Side-chain chemistry at a nanobody interface with a fungal Med31

The site considered here, on a fungal Mediator of RNA polymerase II transcription subunit 31 (Med31), posed a problem of mixed chemistry. Aromatic and aliphatic side chains lay among charged ones, across both helices and loops, so a binder had to cover nonpolar surface without stranding polar groups. A 120-residue nanobody was modified against it by one or two replacements at a time. All structures and binding outcomes were computed from predicted complexes, and none was measured. Residues are numbered sequentially along each chain, without an antibody numbering scheme.

Target sequence: MSEAIVPDSSMLSDSATQKTEPLNGMQEDKLAKERFEVELEFVQCLANPWYINFLAQQGYFDQPAFVNYLKYLRYWQKPEYARFVVYPNALAFLDLLQYQSFRDEMKKVEKATWVHEQQYFHWRWPNLQPQEE

Starting nanobody: EVQLVESGGGLVQPGGSLRLSCAASGFTMSGYIMAWFRQAPGKEREFVAESTTPYLITYGASVVGRFTMSRDDSKNTVYLQMNSLRAEDTAVYYCAAKDKADVFKGKIYWGQGTLVTVSS

The predicted pose of the binder on its target:
């Protein structure tokens, strides 16, 4: 688990523009394809509550650049990008990861375990007690 | 104070359609998970649909393909378009909301419900 895919520091700074010389069209296409593939791979890892727990415990959510990267990745929620995401629950977790309270709670192994066990689409709405008659 | 008010329930024939609305106040909807539930007499409350964002919507197995949920965060309103209605869809339908900032421990806010009766 410690060898899970994580973005490196160069990816975390991708939201900042830094260009003095324009790339030619073929190099721009190659870089865009590589970025697309790397981002998609990372977004899909977010479908796994254990991976989110790993990121939290390793201190990634304490890095402002990493939190900004999660915010940048929200564009994958748009239909034209969401169609490439195999695990749709990854996008739901990406949305919740924008909230510090969720990031803090997922540092706890028991919360990650609970989310995993509750088939997480319904974990936000706990089992409603039958009404007593 | 958080309030949810459902409307649009009524009597409809099998195969018919009905559109429910839920007007929300007291909170900014974009920060909330919104949902529809239903409860038939003598049964437990059943999940119908939830919307995390206007683009992230999931459905209960009994309604997928027939019901469509949508939300308009600018109007603080959610909708449930119910098509191909069946007698077993007869229930009181509830709007629900939960703060994304309190997803594990947060209170679930419920509306008063609106009755849908599917009968020939």
């Amino acid at each position: 688990m410690s060898e899970a895919i994580v973005p490196d520091s160069s990816m975390l700074s991708d939201s900042a523009t830094q260009k003095t010389e324009p790339l030619n069209g073929m190099q721009e296409d190659k870089l865009a394809k590589e970025r697309f593939e790397v981002e998609l791979e990372f977004v899909q890892c977010l479908a796994n509550p254990w991976y989110i727990n790993f990121l939290a415990q390793q201190g990634y959510f304490d890095q402002p650049a990493f939190v900004n990267y999660l915010k940048y990745l929200r564009y994958w929620q748009k239909p034209e990008y969401a169609r490439f995401v195999v695990y749709p629950n990854a996008l739901a977790f990406l949305d919740l990861l924008q909230y510090q309270s969720f990031r803090d709670e997922m540092k706890k192994v028991e919360k990650a375990t609970w989310v995993h066990e509750q088939q997480y689409f319904h974990w936000r709405w706990p089992n409603l007690q039958p009404q007593e008659e | 104070e958080v309030q949810l008010v459902e409307s649009g329930g009524g009597l409809v024939q099998p195969g018919g359609s009905l559109r429910l609305s839920c007007a929300a106040s007291g909170f900014t909807m974009s920060g909330y998970i919104m949902a529809w539930f239903r409860q038939a007499p003598g049964k437990e409350r059943e999940f119908v649909a939830e919307s995390t964002t206007p683009y992230l919507i999931t459905y209960g197995a009994s309604v997928v393909g027939r019901f469509t949920m949508s939300r308009d965060d600018s109007k603080n309103t959610v909708y449930l378009q119910m098509n191909s209605l069946r007698a077993e869809d007869t229930a009181v339908y509830y709007c629900a909301a939960k703060d994304k900032a309190d997803v594990f421990k947060g209170k679930i806010y419920w509306g008063q419900g609106t009755l849908v009766t599917v009968s020939s």

The first step put serine in place of Phe104 and valine in place of Ile108, both in the binder's CDR3. Phe104 had lain against target Phe102, Glu105, Lys111, Trp114, Val115 and Trp123, and Ile108 against Trp125. The pair made for a far worse predicted binder, with no reliable placement on the target. Exchanging a well-surrounded ring for a small polar group was a plausible cause, although valine may have contributed.

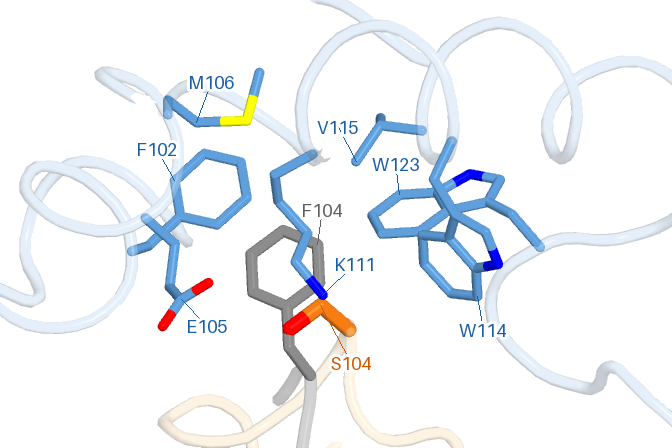
Serine in place of Phe104 near target Phe102, Trp114 and Val115, with the old side chain gray, the new one orange and target residues blue. These views use one predicted model apiece and draw its polar contacts as dashes; only those that persist from model to model count as bonds in the text.

The next step introduced phenylalanine in place of both Val103, which touched target Phe102, Trp123 and Arg124, and Ile108, which touched Trp125. Predicted binding improved, and this design became the current lead. Phe103 kept the valine's partners and added target Leu96 and Trp114, while Phe108 added Pro126. The larger rings probably covered more nonpolar surface, offsetting a lost hydrogen bond from binder Lys98, but their shares could not be separated.

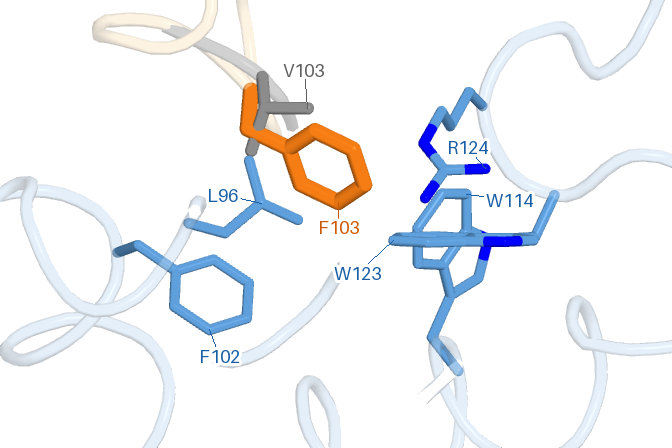
Phenylalanine in place of Val103, with target Leu96, Phe102, Trp114, Trp123 and Arg124.

In CDR2, tyrosine was then tried in place of Thr52, with isoleucine in place of Leu56. The threonine had touched target Asp95 and hydrogen-bonded to Arg124, and the leucine had rested on Gln77 and Leu91. It seemed that the pair left modelled affinity higher, and both were carried forward. The binder shifted, setting Tyr52 on target Ala92 and Leu96 and extending the reach of position 56 to Ala92. Hydrophobic packing on this helix apparently outweighed the lost hydrogen bond.

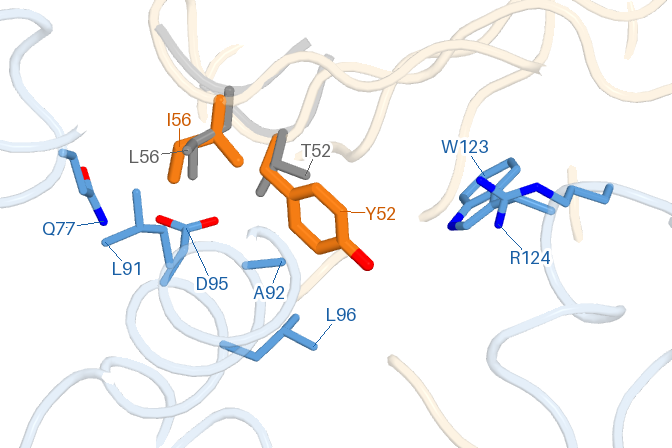
Tyrosine in place of Thr52 and isoleucine in place of Leu56, with target Gln77, Leu91, Ala92 and Leu96.

Leucine was next examined in place of Phe108, which in the current lead only grazed target Pro130. Predicted binding remained comparable, and phenylalanine was kept. In a shifted pose the leucine just reached target Gln129, suggesting that neither side chain contributed much in this setting.

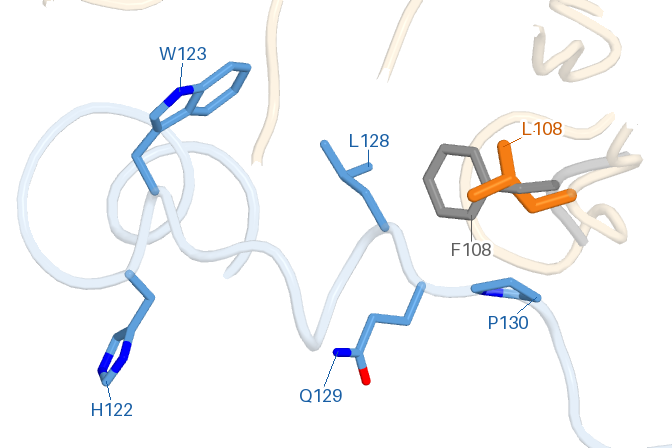
Leucine in place of Phe108, with target Leu128, Gln129 and Pro130.

Aspartate was evaluated in place of Tyr59, a CDR2 residue in marginal contact with target Arg124. This binder was expected to bind about as strongly as the current lead and was not adopted. Asp59 found no stable partner, as suited a peripheral position, and new contacts elsewhere with target Trp125 brought no evident benefit.

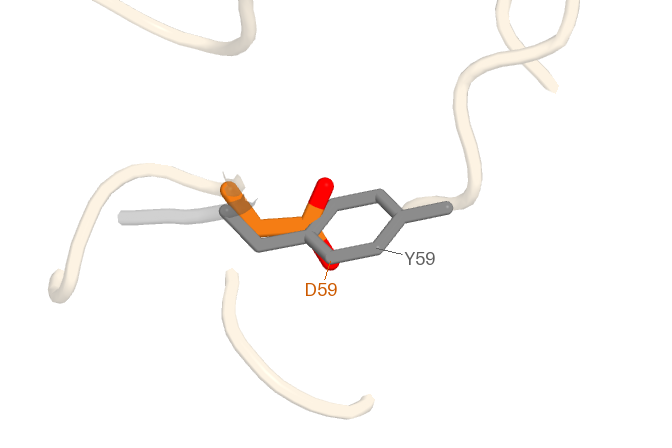
Aspartate in place of Tyr59, with no target residue near enough to be drawn.

Methionine in place of Ala97 was combined with histidine in place of Lys105, altering two CDR3 residues without persistent target contacts. The computed expectation was unchanged binding, so neither was retained. The pose moved and His105 hydrogen-bonded to target Glu105, while Met97 made no lasting contact. An exposed hydrogen bond may gain little over bonding to water.

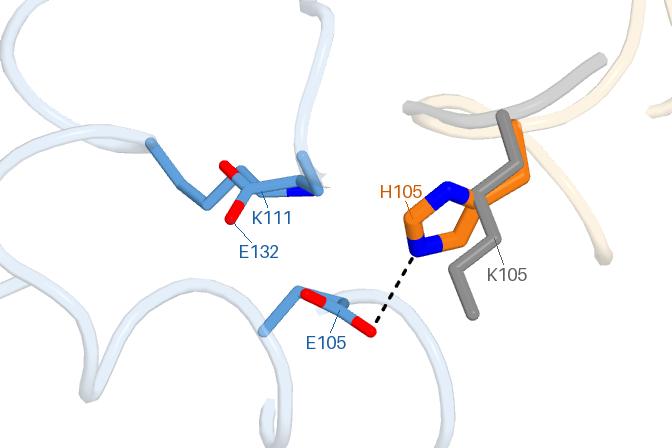
Histidine in place of Lys105, with target Glu105, Lys111 and Glu132.

Serine was then placed at binder position 52, where tyrosine had covered target Ala92 and Leu96. This made for a worse predicted binder, and the tyrosine stayed. Ser52 merely brushed target Ala92 and Asp95. As the only replacement, it indicated that the ring mattered, probably by spanning a gap that serine could not.

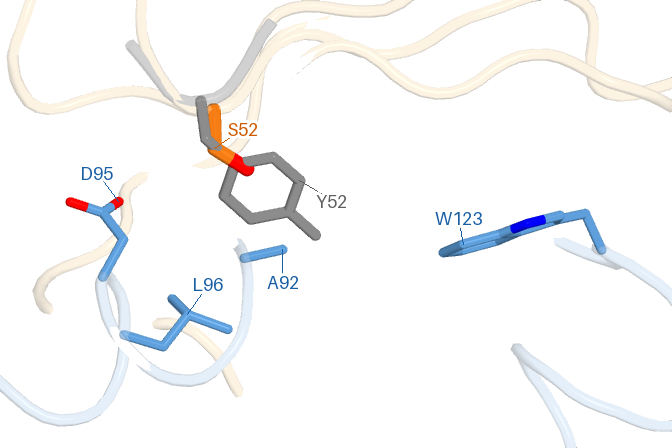
Serine in place of Tyr52, with target Ala92, Asp95 and Leu96.

The following step put leucine in place of both Ile33 in CDR1 and Lys100 in CDR3. Ile33 had scarcely reached target Leu96, whereas Lys100 lay along Asp95, Leu96 and Tyr99 and formed a salt bridge with Asp95. The prediction was much poorer binding, and the pair was dropped. In the altered pose Leu33 had no stable partner, and Leu100 kept target Leu96 and Tyr99 but lost Asp95. Leucine could imitate lysine's hydrocarbon stem but not its charge, making the missing salt bridge the likelier cause.

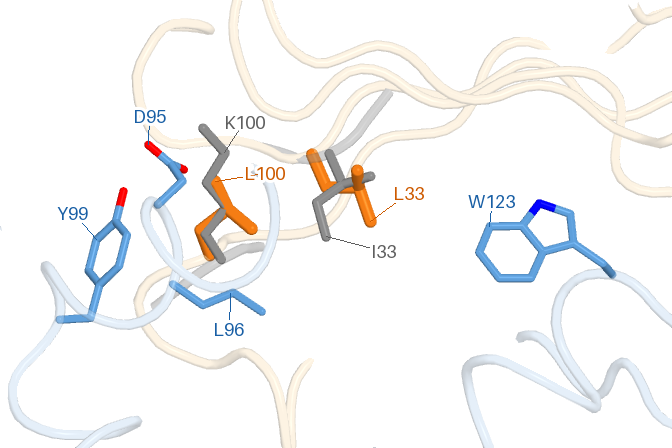
Leucine in place of Lys100 and Ile33, with target Asp95, Leu96, Tyr99 and Trp123.

Tyrosine in place of Glu50 was paired with glutamine in place of Ala101. The CDR2 glutamate had lightly touched target Trp123, and the CDR3 alanine had met Tyr99 while its backbone hydrogen-bonded to Ser101. Modelled affinity ended far lower, and neither was kept. Tyr50 lay against target Trp123 and Gln101 preserved the alanine's contacts, but the binder moved and its Lys100 lost packing against target Asp95. Added bulk may have disturbed the fit, although the contacts hardly explained so large a decline.

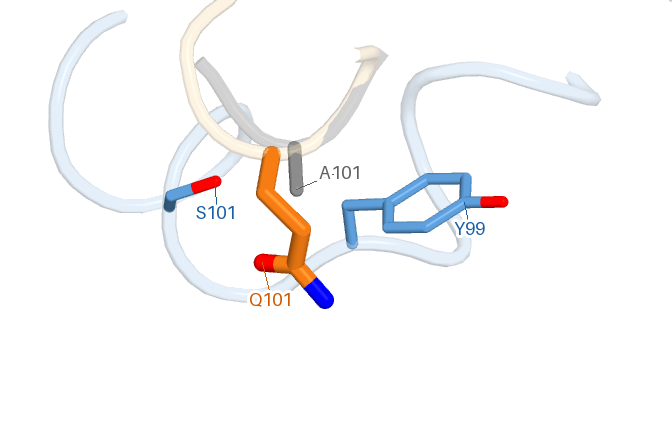
Glutamine in place of Ala101, with target Tyr99 and Ser101.

Next came glutamate in place of Lys98, which had no persistent contact, and leucine in place of Phe103, which touched target Leu96, Phe102 and Trp114. Predicted binding deteriorated, leaving the current lead standing. The pose shifted, Glu98 remained unengaged, and Leu103 retained only target Phe102. An aliphatic side chain seemed less able to bridge this cluster, though the charge reversal could also have mattered.

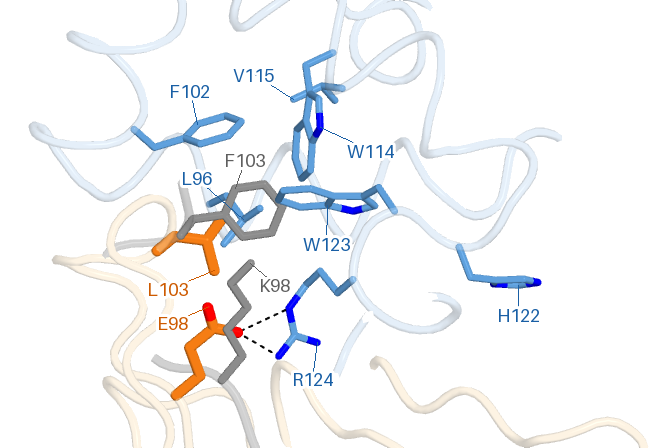
Leucine in place of Phe103 and glutamate in place of Lys98, with target Leu96, Phe102 and Trp114.

Serine in place of Tyr52 was evaluated again, now with arginine in place of Ile56. Together the old residues had covered target Gln77, Leu91, Ala92 and Leu96. This binder was expected to bind far more weakly than the current lead and was discarded. No dependable complex emerged. Since serine alone had cost less, arginine probably added to the damage by bringing a long, charged side chain to a largely nonpolar patch.

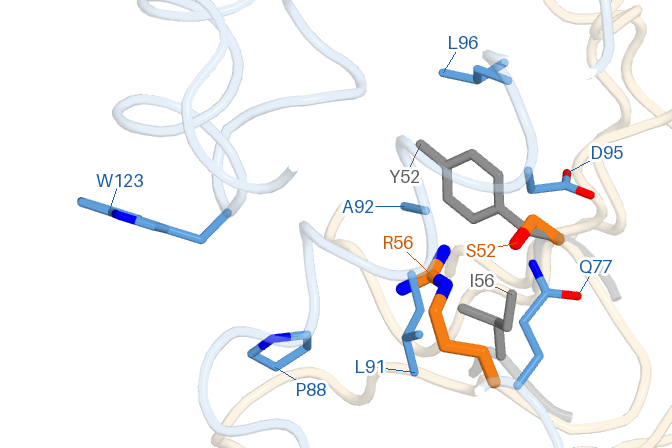
Arginine in place of Ile56 and serine in place of Tyr52, with target Gln77, Leu91, Ala92 and Leu96.

Leucine in place of Ile33, the residue that skimmed target Leu96, was then tested alone. Binding was predicted to strengthen, and the design became the current lead. The nanobody resettled with Leu33 against target Trp123. Its framework Glu44 gained a salt bridge to target Arg124, its Phe47 met His122, and its Tyr52 hydrogen-bonded to Gln119. Moving the side-chain branch point apparently allowed a better overall seating. The result also implicated the loss of Lys100 in the earlier double-leucine step.

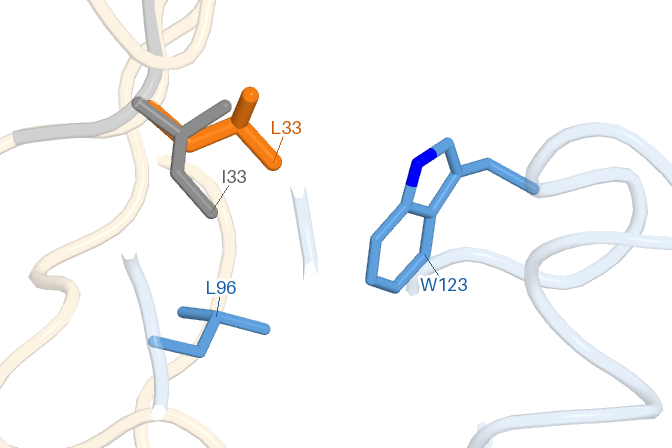
Leucine in place of Ile33, with target Leu96 and Trp123.

Methionine in place of Leu33, now on target Trp123, was combined with valine in place of Phe104, which touched target Phe102, Glu105, Met106, Lys111, Trp114, Val115 and Pro130. The result was an essentially unchanged predicted binder, which was not adopted. Met33 held the same tryptophan, Val104 kept its partners except Met106 and Val115, and binder Lys105 gained a salt bridge to target Glu105. A smaller nonpolar residue thus seemed tolerable at 104, perhaps helped by that charge pair.

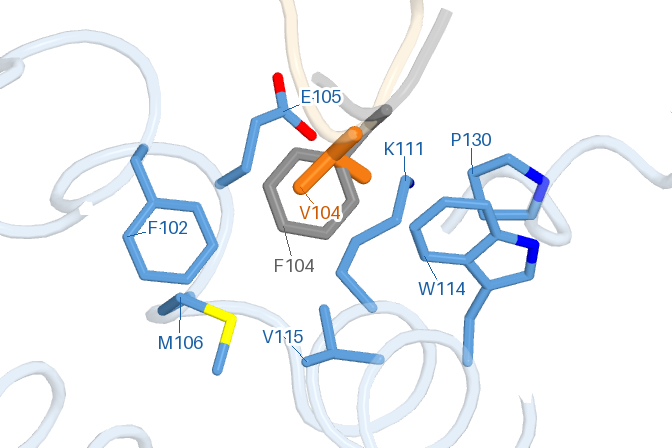
Valine in place of Phe104, with target Phe102, Met106, Trp114 and Val115.

Isoleucine was restored in place of Leu33, alongside serine in place of Glu50. Both old residues had engaged target Trp123, the leucine by packing and the glutamate by a hydrogen bond. Much poorer binding was computed, and the current lead was retained. Neither new residue held a contact, and the interactions gained with Leu33 at target Arg124, His122 and Gln119 disappeared. The reversion probably explained part of the decline, and serine's short reach may have deepened it.

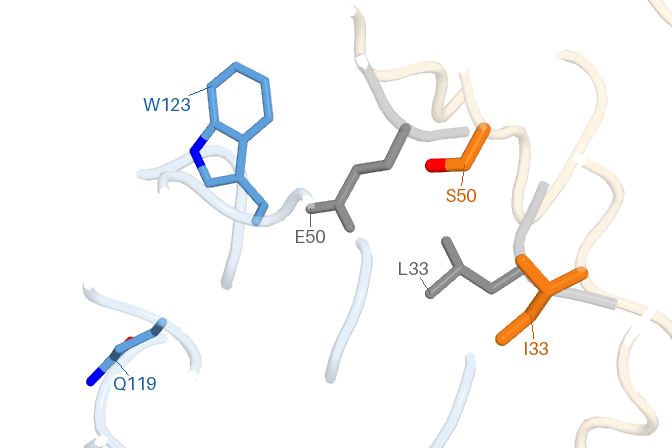
Serine in place of Glu50 and isoleucine in place of Leu33, with target Gln119 and Trp123.

Tyrosine was then introduced in place of both Leu33, on target Trp123, and Phe104, in the pocket around target Phe102 and Trp114. This appeared to leave predicted affinity far lower, and both were rejected. The complex could not be modelled with confidence. A ring may have crowded position 33, or a hydroxyl may have been unwelcome at 104, as the serine step also hinted, but neither was isolated.

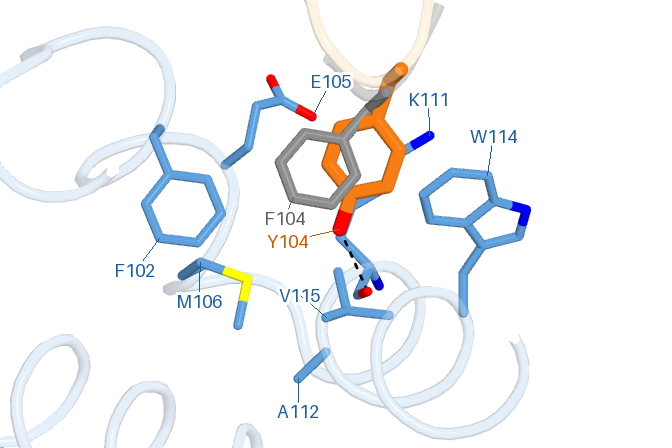
Tyrosine in place of Phe104, with target Phe102, Met106, Trp114 and Val115.

Leucine in place of Phe108 was revisited, with the ring now resting on target Trp123 and Pro126. Modelled binding deteriorated, so phenylalanine remained. Leu108 met target Trp125 and Gln129 in a displaced pose, binder Leu33 and Phe37 left Trp123, and the Glu44 salt bridge broke. A replacement that had been neutral earlier was now costly, presumably because the ring had come to support the new seating.

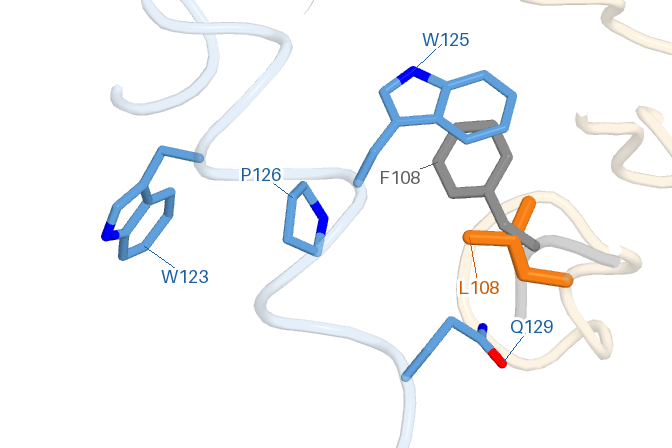
Leucine in place of Phe108, with target Trp123, Trp125, Pro126 and Gln129.

Leucine in place of Gly31 in CDR1 was evaluated with valine in place of Ala101. The glycine had grazed target Tyr99, and the alanine had packed against it while bonding through its backbone to Ser101. This binder was expected to bind more weakly than the current lead and was set aside. Leu31 gained nothing, and Val101 kept target Tyr99 but lost the backbone bond. As the pose shifted, binder Leu33, Phe37 and Glu50 all released target Trp123, suggesting that extra bulk near Tyr99 unsettled the wider interface.

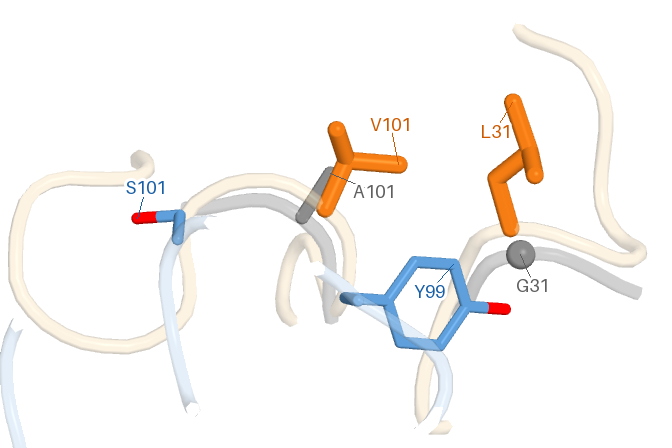
Valine in place of Ala101 and leucine in place of Gly31, with target Tyr99 and Ser101.

The best design overall carried Leu33, Tyr52, Ile56, Phe103 and Phe108. It was predicted to bind far better than the starting nanobody, and its interface was modelled with confidence.

Final nanobody: EVQLVESGGGLVQPGGSLRLSCAASGFTMSGYLMAWFRQAPGKEREFVAESYTPYIITYGASVVGRFTMSRDDSKNTVYLQMNSLRAEDTAVYYCAAKDKADFFKGKFYWGQGTLVTVSS

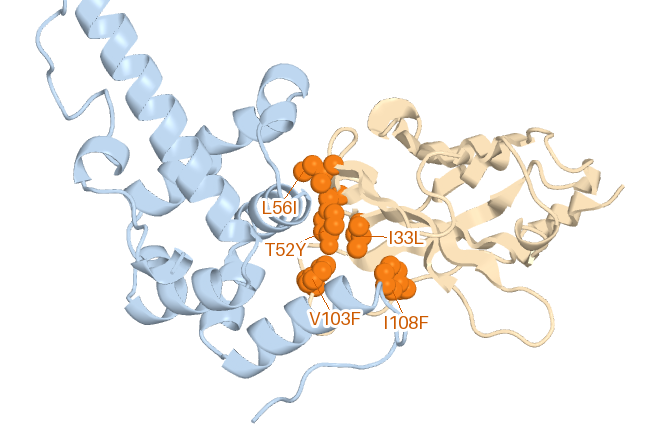
The whole final complex, with the target pale blue, the binder pale orange and side chains that differ from the start as orange spheres.

The predictions favored a largely hydrophobic interface secured by a few polar contacts. On the binder, CDR3 was best served by phenylalanine at 103 and a nonpolar residue at 104, both facing target Phe102 and Trp114. In CDR2, tyrosine at 52 and an aliphatic residue at 56 suited target Leu91, Ala92 and Leu96. Target Trp123 favored a surround of leucine or possibly methionine at 33, phenylalanine at 108 and a hydrogen-bonding glutamate at 50. Lysine at 100, paired with target Asp95, was the best-supported charged contact, while positions 59, 97 and 105 showed little preference where tested.

The predictions argued against shrinking Tyr52, removing the charge of Lys100, placing arginine at 56 or trimming Phe108 once it was engaged. On the weaker evidence of paired replacements, they also disfavored hydroxyl-bearing residues at 104, a ring at 33, replacing Glu50 and enlarging Ala101.